# Shaping a nanobody against riboflavin synthase

How does a protein grip a surface where acidic and basic side chains sit among nonpolar patches and exposed backbone? This site on riboflavin synthase, from a PVC group bacterium, poses that problem to a nanobody, since every polar group it covers gives up water and needs a new partner. All structures and binding outcomes here are model predictions, and experiments might show otherwise.

Target sequence: MFTGIVEETGEIISFAEGAESWRLVIRAERVLSDLGIGDSLACNGCCLTVVEIQGNQLSFDLLDETVRLTSLAGLQPGDLINLERSLAANGRFGGHVVSGHVDATGEILVFEERGKNHYLKIRTPAEFRQYLIYKGSIAIDGMSLTVAEVHDDSLAVWLIPHTLEITNLRNRRAGEIVNLEFDLLAKYVERMLAAKEQ

Starting nanobody: QVQLQESGGGLVQAGDSLRLSCTTSGSTRRIFAMGWFRQAPGEEREFGASIIPGGSAYYADSVKGRFTISRDNAKNTVYLQMNSLKAEDTAVYYCAAGKSNRVRDVEAYDYWGQGTQVTVSS

Numbering is sequential along each chain and follows no antibody scheme. Each candidate is made from the parent, the best design so far.

## CDR2 at the target's helix and strand

What does p.Gly54Asn/p.Ser56Asp do in the CDR2 binding loop, where Gly54 only grazes target Arg68 and Ser56 grazes target Thr105? Predicted binding is greatly improved, and both mutations are kept. Asn54 forms a backbone hydrogen bond with target Arg68 and rests against Leu69, while both new residues hydrogen-bond to Thr105. Together they probably turn a loose approach into a defined polar attachment.

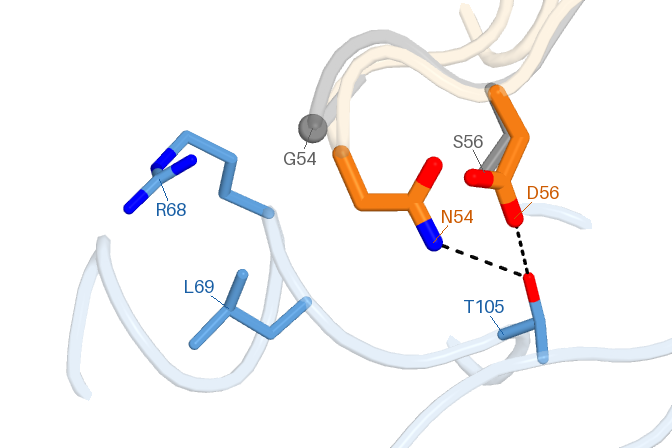
The p.Gly54Asn/p.Ser56Asp mutations beside target Arg68, Leu69 and Thr105, with old side chains gray, new ones orange and target residues blue. The close-ups each come from a single predicted structure, whose polar contacts are dashed; the text goes by what most predictions agree on, which may be fewer bonds.

## CDR3 and CDR1 around target Gly74

In CDR3, Lys99 hydrogen-bonds through its backbone to target Gln76, and Asn101 bonds to the backbone of target Gly74 and Ile177. How does p.Lys99Leu/p.Asn101Leu fare? It is superior by the score and becomes the parent.

Leu99 keeps the Gln76 bond. Leu101 pairs its backbone with target Gly74 and Ile177 and nestles among Ser71, Gly74, Leu75 and Glu176, while binder Val103 gains a backbone bond to target Gly175. Broader packing and better backbone pairing plausibly explain the gain.

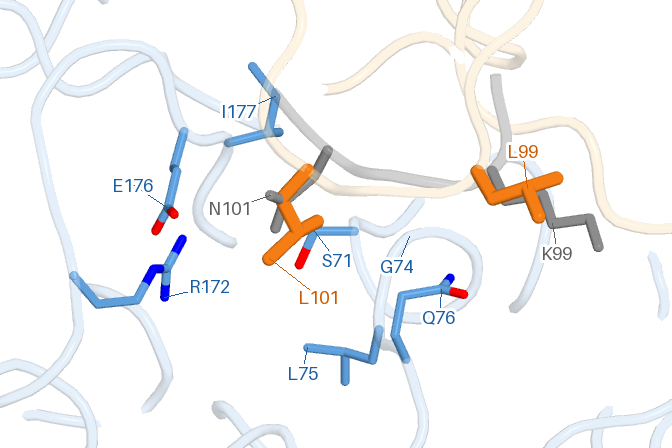
The p.Lys99Leu/p.Asn101Leu mutations near target Ser71, Gly74, Gln76 and Ile177.

What about p.Phe32Ile/p.Ser100Ala, given that CDR1's Phe32 covers target Ser71, Ala73, Gly74 and Ile177, and CDR3's Ser100 brushes Gly74 and Gln76? The pair is expected to hurt badly and is dropped. No reliable bound arrangement emerges. A branched side chain may substitute poorly for a flat ring, though neither mutation is isolated.

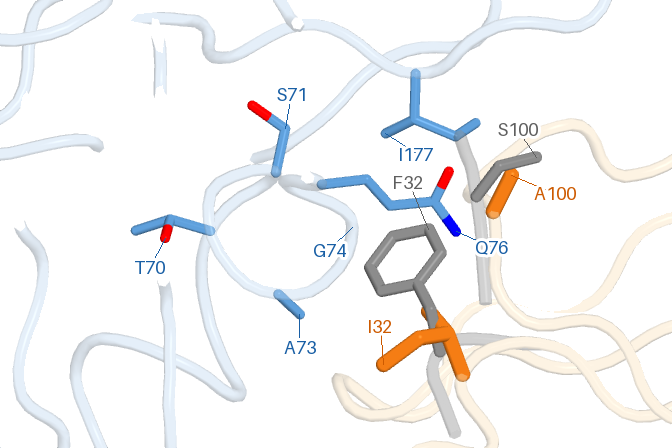
The p.Phe32Ile/p.Ser100Ala mutations near target Ser71, Ala73, Gly74 and Gln76.

How does p.Leu99Phe/p.Leu101Asp compare, replacing one leucine bonded to target Gln76 and another tucked against Gly74 and Glu176? It is far inferior by the score, so the leucines stay. The complex is too uncertain to read, but burying aspartate's charge near target Glu176 could be costly.

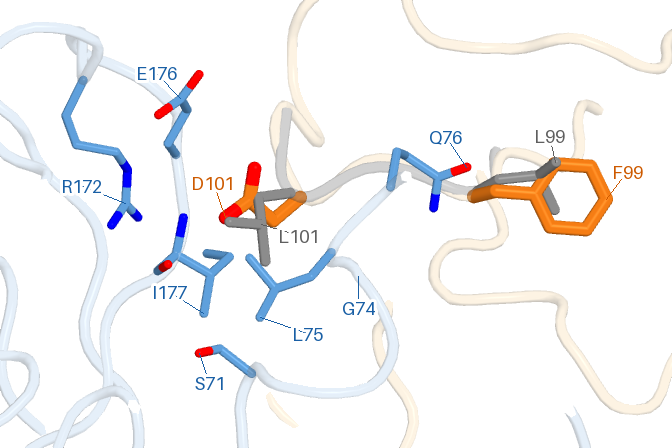
The p.Leu99Phe/p.Leu101Asp candidate overlaid on the parent's pose, near target Gly74, Gln76 and Glu176.

What happens with p.Leu99Lys/p.Ser100Gly, at Leu99's backbone link to target Gln76 and Ser100's light touch on Gly74 and Gln76? Predicted binding is essentially unchanged, and the parent stays. The same contacts persist, as suits a bond made by backbone. Restoring lysine at little apparent cost hints that Leu101 supplies the earlier gain.

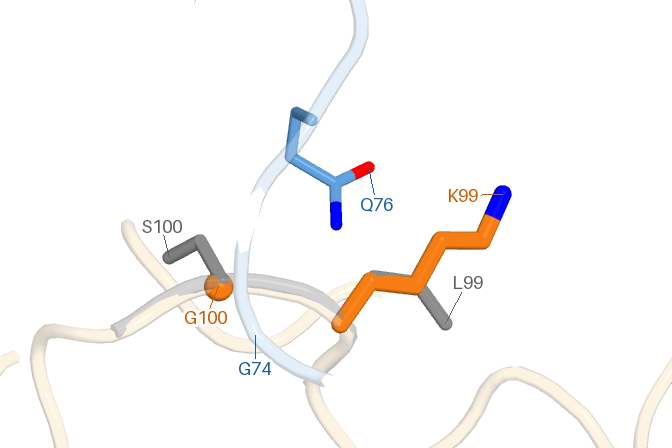
The p.Leu99Lys/p.Ser100Gly mutations beside target Gly74 and Gln76.

Binder Arg102 lies against target Glu176 and the similarly charged Arg173, while binder Leu99 holds target Gln76. What follows from p.Leu99Asp/p.Arg102Leu? Predicted binding is sharply reduced, and the candidate is discarded. It cannot be placed with confidence, so contacts offer no explanation. Making the loop more negative near target Glu176 is one possible cause.

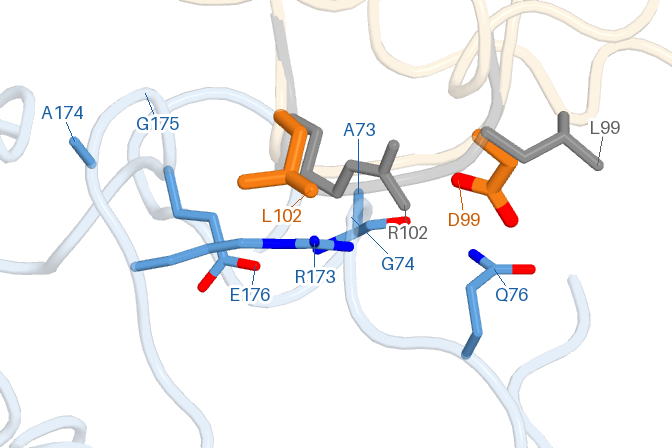
The p.Leu99Asp/p.Arg102Leu candidate overlaid on the parent's pose, near target Gln76, Arg173 and Glu176.

## Target Ile177 and the charged edges

What comes of p.Ile31Val/p.Val103Ile/p.Tyr109Phe, where only Val103 steadily meets the target, at Gly175 and Ile177? The trio is expected to help and is carried forward. Ile103 keeps the backbone bond to Gly175 and the packing against Ile177, while binder Val31 and Phe109 make no lasting contact. A snugger nonpolar fit or better loop shape is possible, but the unchanged contacts leave the cause open.

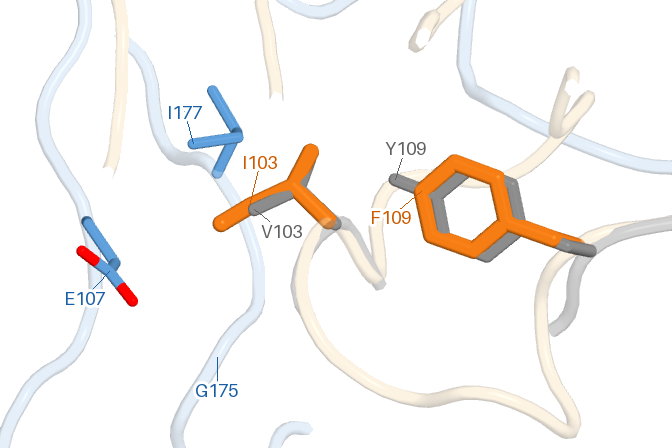
The p.Val103Ile/p.Tyr109Phe mutations with target Glu107, Gly175 and Ile177.

In CDR1, Arg30 hydrogen-bonds to the backbone of target Phe15, Ala73 and Leu75 and leans on Phe15 and Trp22. In CDR2, Tyr58 rests on target Glu107 and Ile177. Where does p.Arg30Leu/p.Tyr58Arg land? It is inferior by the score and is set aside.

Leu30 retains only Trp22. Arg58 forms a salt bridge with target Glu107 but sits near positive Arg123, which now pairs with binder Asp56. These new bridges apparently cannot repay the lost hydrogen bonds and packing.

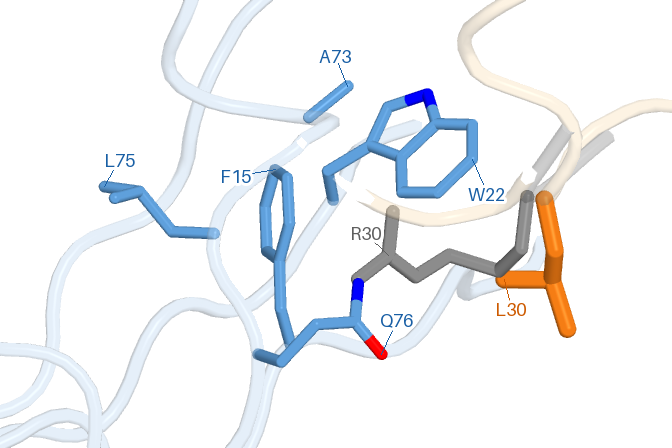
The p.Arg30Leu mutation among target Phe15, Trp22, Ala73 and Leu75.

What of p.Leu99Asp/p.Ser100Thr/p.Val106Ala, when Leu99 bonds to target Gln76, Ser100 skims Gly74 and Gln76, and Val106 has no steady partner? Predicted binding is reduced, so the parent stands. Asp99 keeps the backbone bond and Thr100 skims Gly74. Farther away, binder Arg29 loses target Glu17 and Trp22, while binder Arg30 gains salt bridges to target Glu17 and Asp64. Both Asp99 candidates do poorly, suggesting that negative charge is unwelcome here, though neither tests it alone.

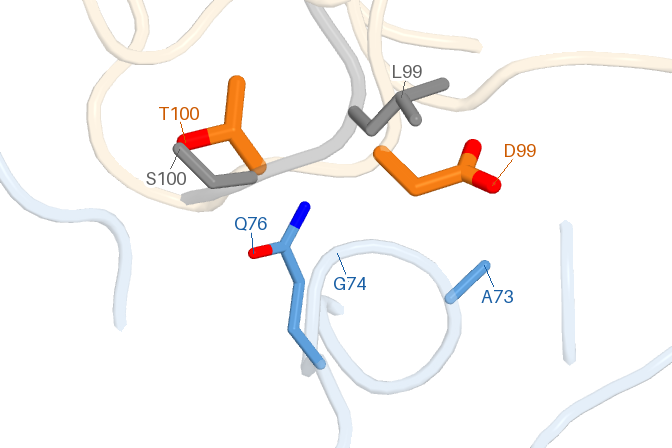
The p.Leu99Asp/p.Ser100Thr mutations near target Ala73, Gly74 and Gln76.

## Across the three loops

Binder Asn54 engages target Arg68, Leu69 and Thr105, and binder Leu101 fits against target Ser71, Gly74 and Glu176. What does p.Asn54Asp/p.Leu101Tyr bring? It is expected to hurt considerably and is not kept. Tyr101 reaches target Arg172 with a hydrogen bond but leaves Ser71. Asp54 loses the Arg68 bond, and binder Asp56 releases target Thr105. Two nearby aspartates may repel each other and unsettle CDR2.

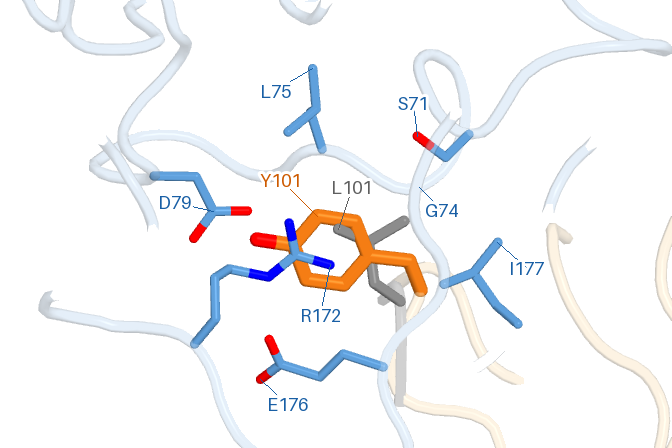
The p.Leu101Tyr mutation near target Ser71, Gly74, Arg172 and Glu176.

How does p.Phe32Asn/p.Asn54Ala perform, exchanging the ring over target Ser71, Ala73, Gly74 and Ile177 and the amide bonded to Thr105? It is far inferior by the score and goes no further. Asn32 reaches only Ala73 and Gly74. Ala54 keeps target Arg68 and Leu69, but its methyl group cannot hydrogen-bond to Thr105. Both losses probably contribute.

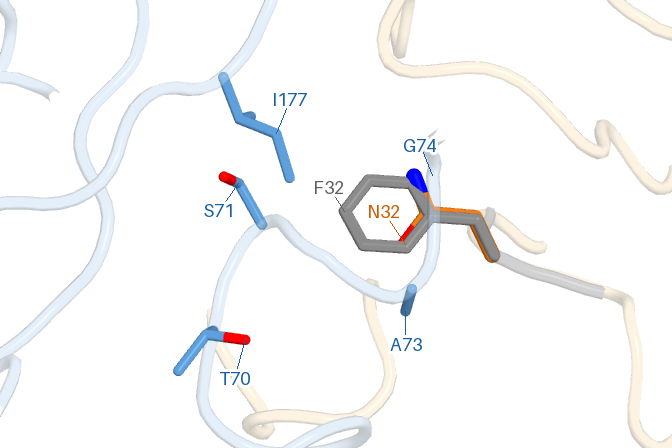
The p.Phe32Asn mutation beside target Ser71, Ala73, Gly74 and Ile177.

And p.Ser100Val/p.Arg104Gly, where Ser100 lightly meets target Gly74 and Gln76, and Arg104 forms a salt bridge with target Glu107 near Arg123? Predicted binding is greatly reduced, leaving the parent in place. Val100 remains marginal, Gly104 has no steady contact, and binder Phe32 and Leu101 each lose some packing. The salt bridge may be worth its proximity to a like charge, and glycine may also loosen the loop.

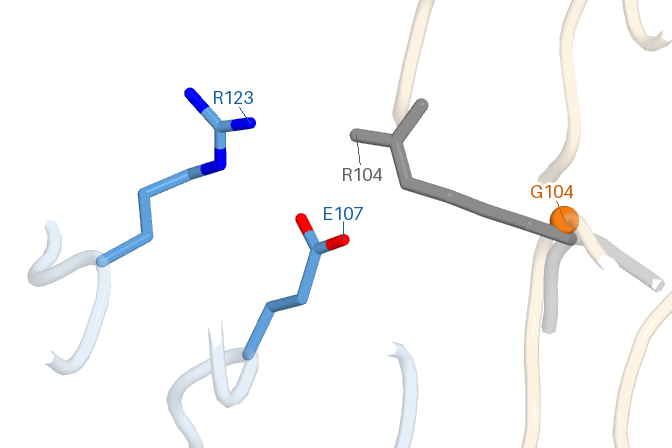
The p.Arg104Gly mutation with target Glu107 and Arg123.

Binder Arg29 pairs with target Glu17 and Asp64 and touches Trp22, while binder Phe32 and Leu101 both press on target Gly74. What is the effect of p.Arg29Asn/p.Phe32Arg/p.Leu101Pro? The combination is expected to hurt severely and is rejected. No dependable complex is predicted. Proline lacks a backbone hydrogen to donate and could disrupt CDR3's pairing, but the lost salt bridges or ring could matter as much.

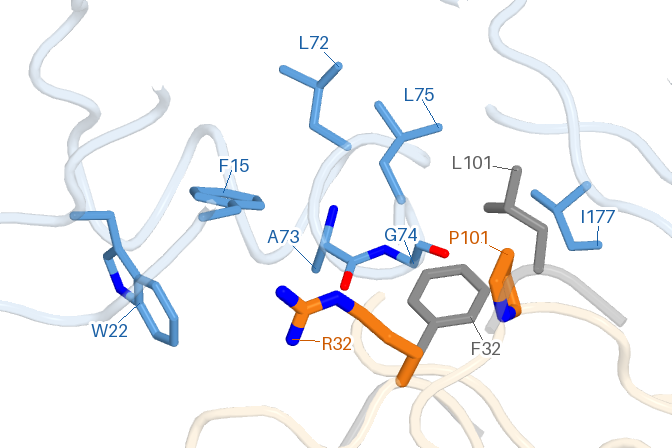
The p.Phe32Arg/p.Leu101Pro mutations overlaid on the parent's pose, near target Ala73, Gly74 and Ile177.

What results from p.Arg30Ser/p.Phe32Ser/p.Tyr58Met, which alters Arg30's bonds to target backbone, Phe32's cover around target Gly74, and Tyr58's seat on target Glu107 and Ile177? The candidate is inferior by the score and is dropped. Ser30 merely grazes target Trp22, Ser32 holds only target Ala73, and Met58 scarcely reaches target Glu107 and Arg123. The smaller side chains seem to leave the interface underfilled.

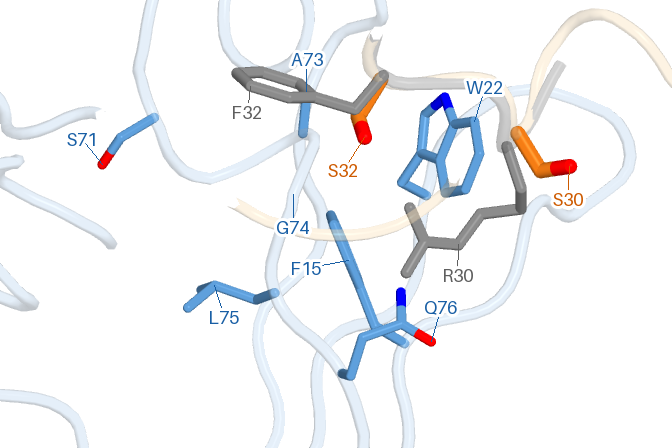
The p.Arg30Ser/p.Phe32Ser mutations near target Phe15, Trp22, Ala73 and Gly74.

With Phe32 over the target's Gly74 patch and Tyr58 against target Glu107 and Ile177, how does p.Phe32Tyr/p.Tyr58Trp turn out? Predicted binding is strongly reduced, and neither mutation is retained. Tyr32 keeps the same partners, and Trp58 even adds a hydrogen bond to Glu107 and packing against target Arg123. The contacts do not explain this result, though a buried hydroxyl or a bulkier ring might carry a cost.

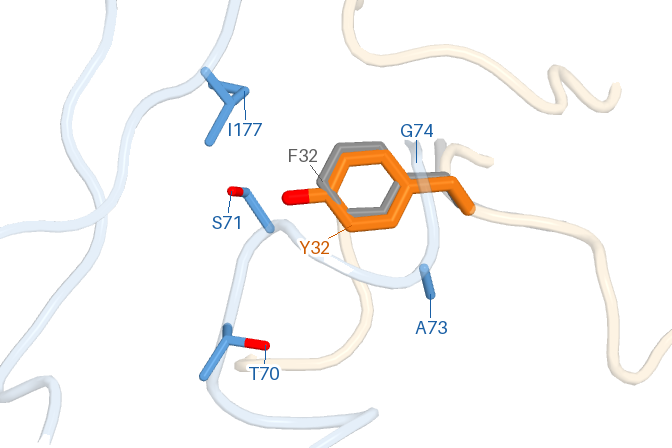
The p.Phe32Tyr mutation beside target Ser71, Ala73, Gly74 and Ile177.

What does p.Asp56Ser/p.Leu101Tyr change, given Asp56's bond to target Thr105 and Leu101's fit against target Ser71, Gly74 and Glu176? It is expected to hurt, so the parent remains. Ser56 only brushes Thr105. Tyr101 preserves the backbone pairing but again trades target Ser71 for Leu75 and Arg172. Both Tyr101 candidates also lose position 56's hydrogen bond, so either change could be responsible.

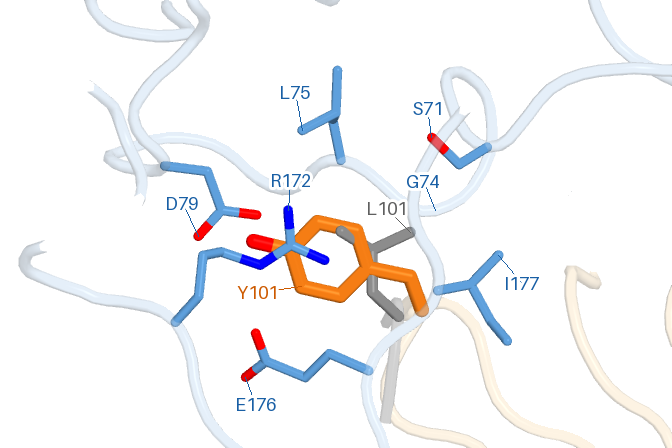
The p.Leu101Tyr mutation among target Ser71, Leu75, Arg172 and Glu176.

## The whole interface

The best design carries p.Ile31Val/p.Gly54Asn/p.Ser56Asp/p.Lys99Leu/p.Asn101Leu/p.Val103Ile/p.Tyr109Phe. It is far superior to the start by the score, and its interface is modelled with confidence.

Final nanobody: QVQLQESGGGLVQAGDSLRLSCTTSGSTRRVFAMGWFRQAPGEEREFGASIIPNGDAYYADSVKGRFTISRDNAKNTVYLQMNSLKAEDTAVYYCAAGLSLRIRDVEAFDYWGQGTQVTVSS

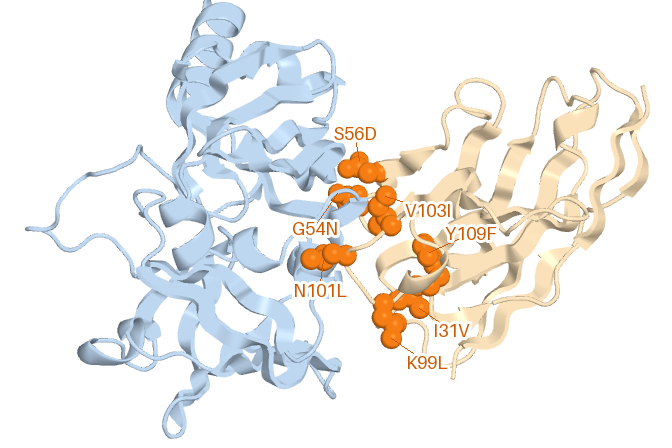
The final complex, with the target pale blue, the binder pale orange and side chains that differ from the start as orange spheres.

The predictions favor a binder that pairs its CDR3 backbone with target Gly74, Gly175 and Ile177, supported by aliphatic side chains at binder positions 101 and 103 and phenylalanine at 32. In CDR2, they favor neutral Asn54 and acidic Asp56 as partners for target Thr105, with tyrosine at 58. Binder arginines at 29 and 104 meet target acids, and another at 30 holds exposed target backbone. Position 99 appears to accept leucine or lysine.

Because the mutations come in groups, these preferences are inferences. The predictions argue against aspartate at binder positions 54, 99 or 101, proline or tyrosine at 101, removing the interface arginines, and replacing Phe32 or Tyr58, even with larger rings that add contacts.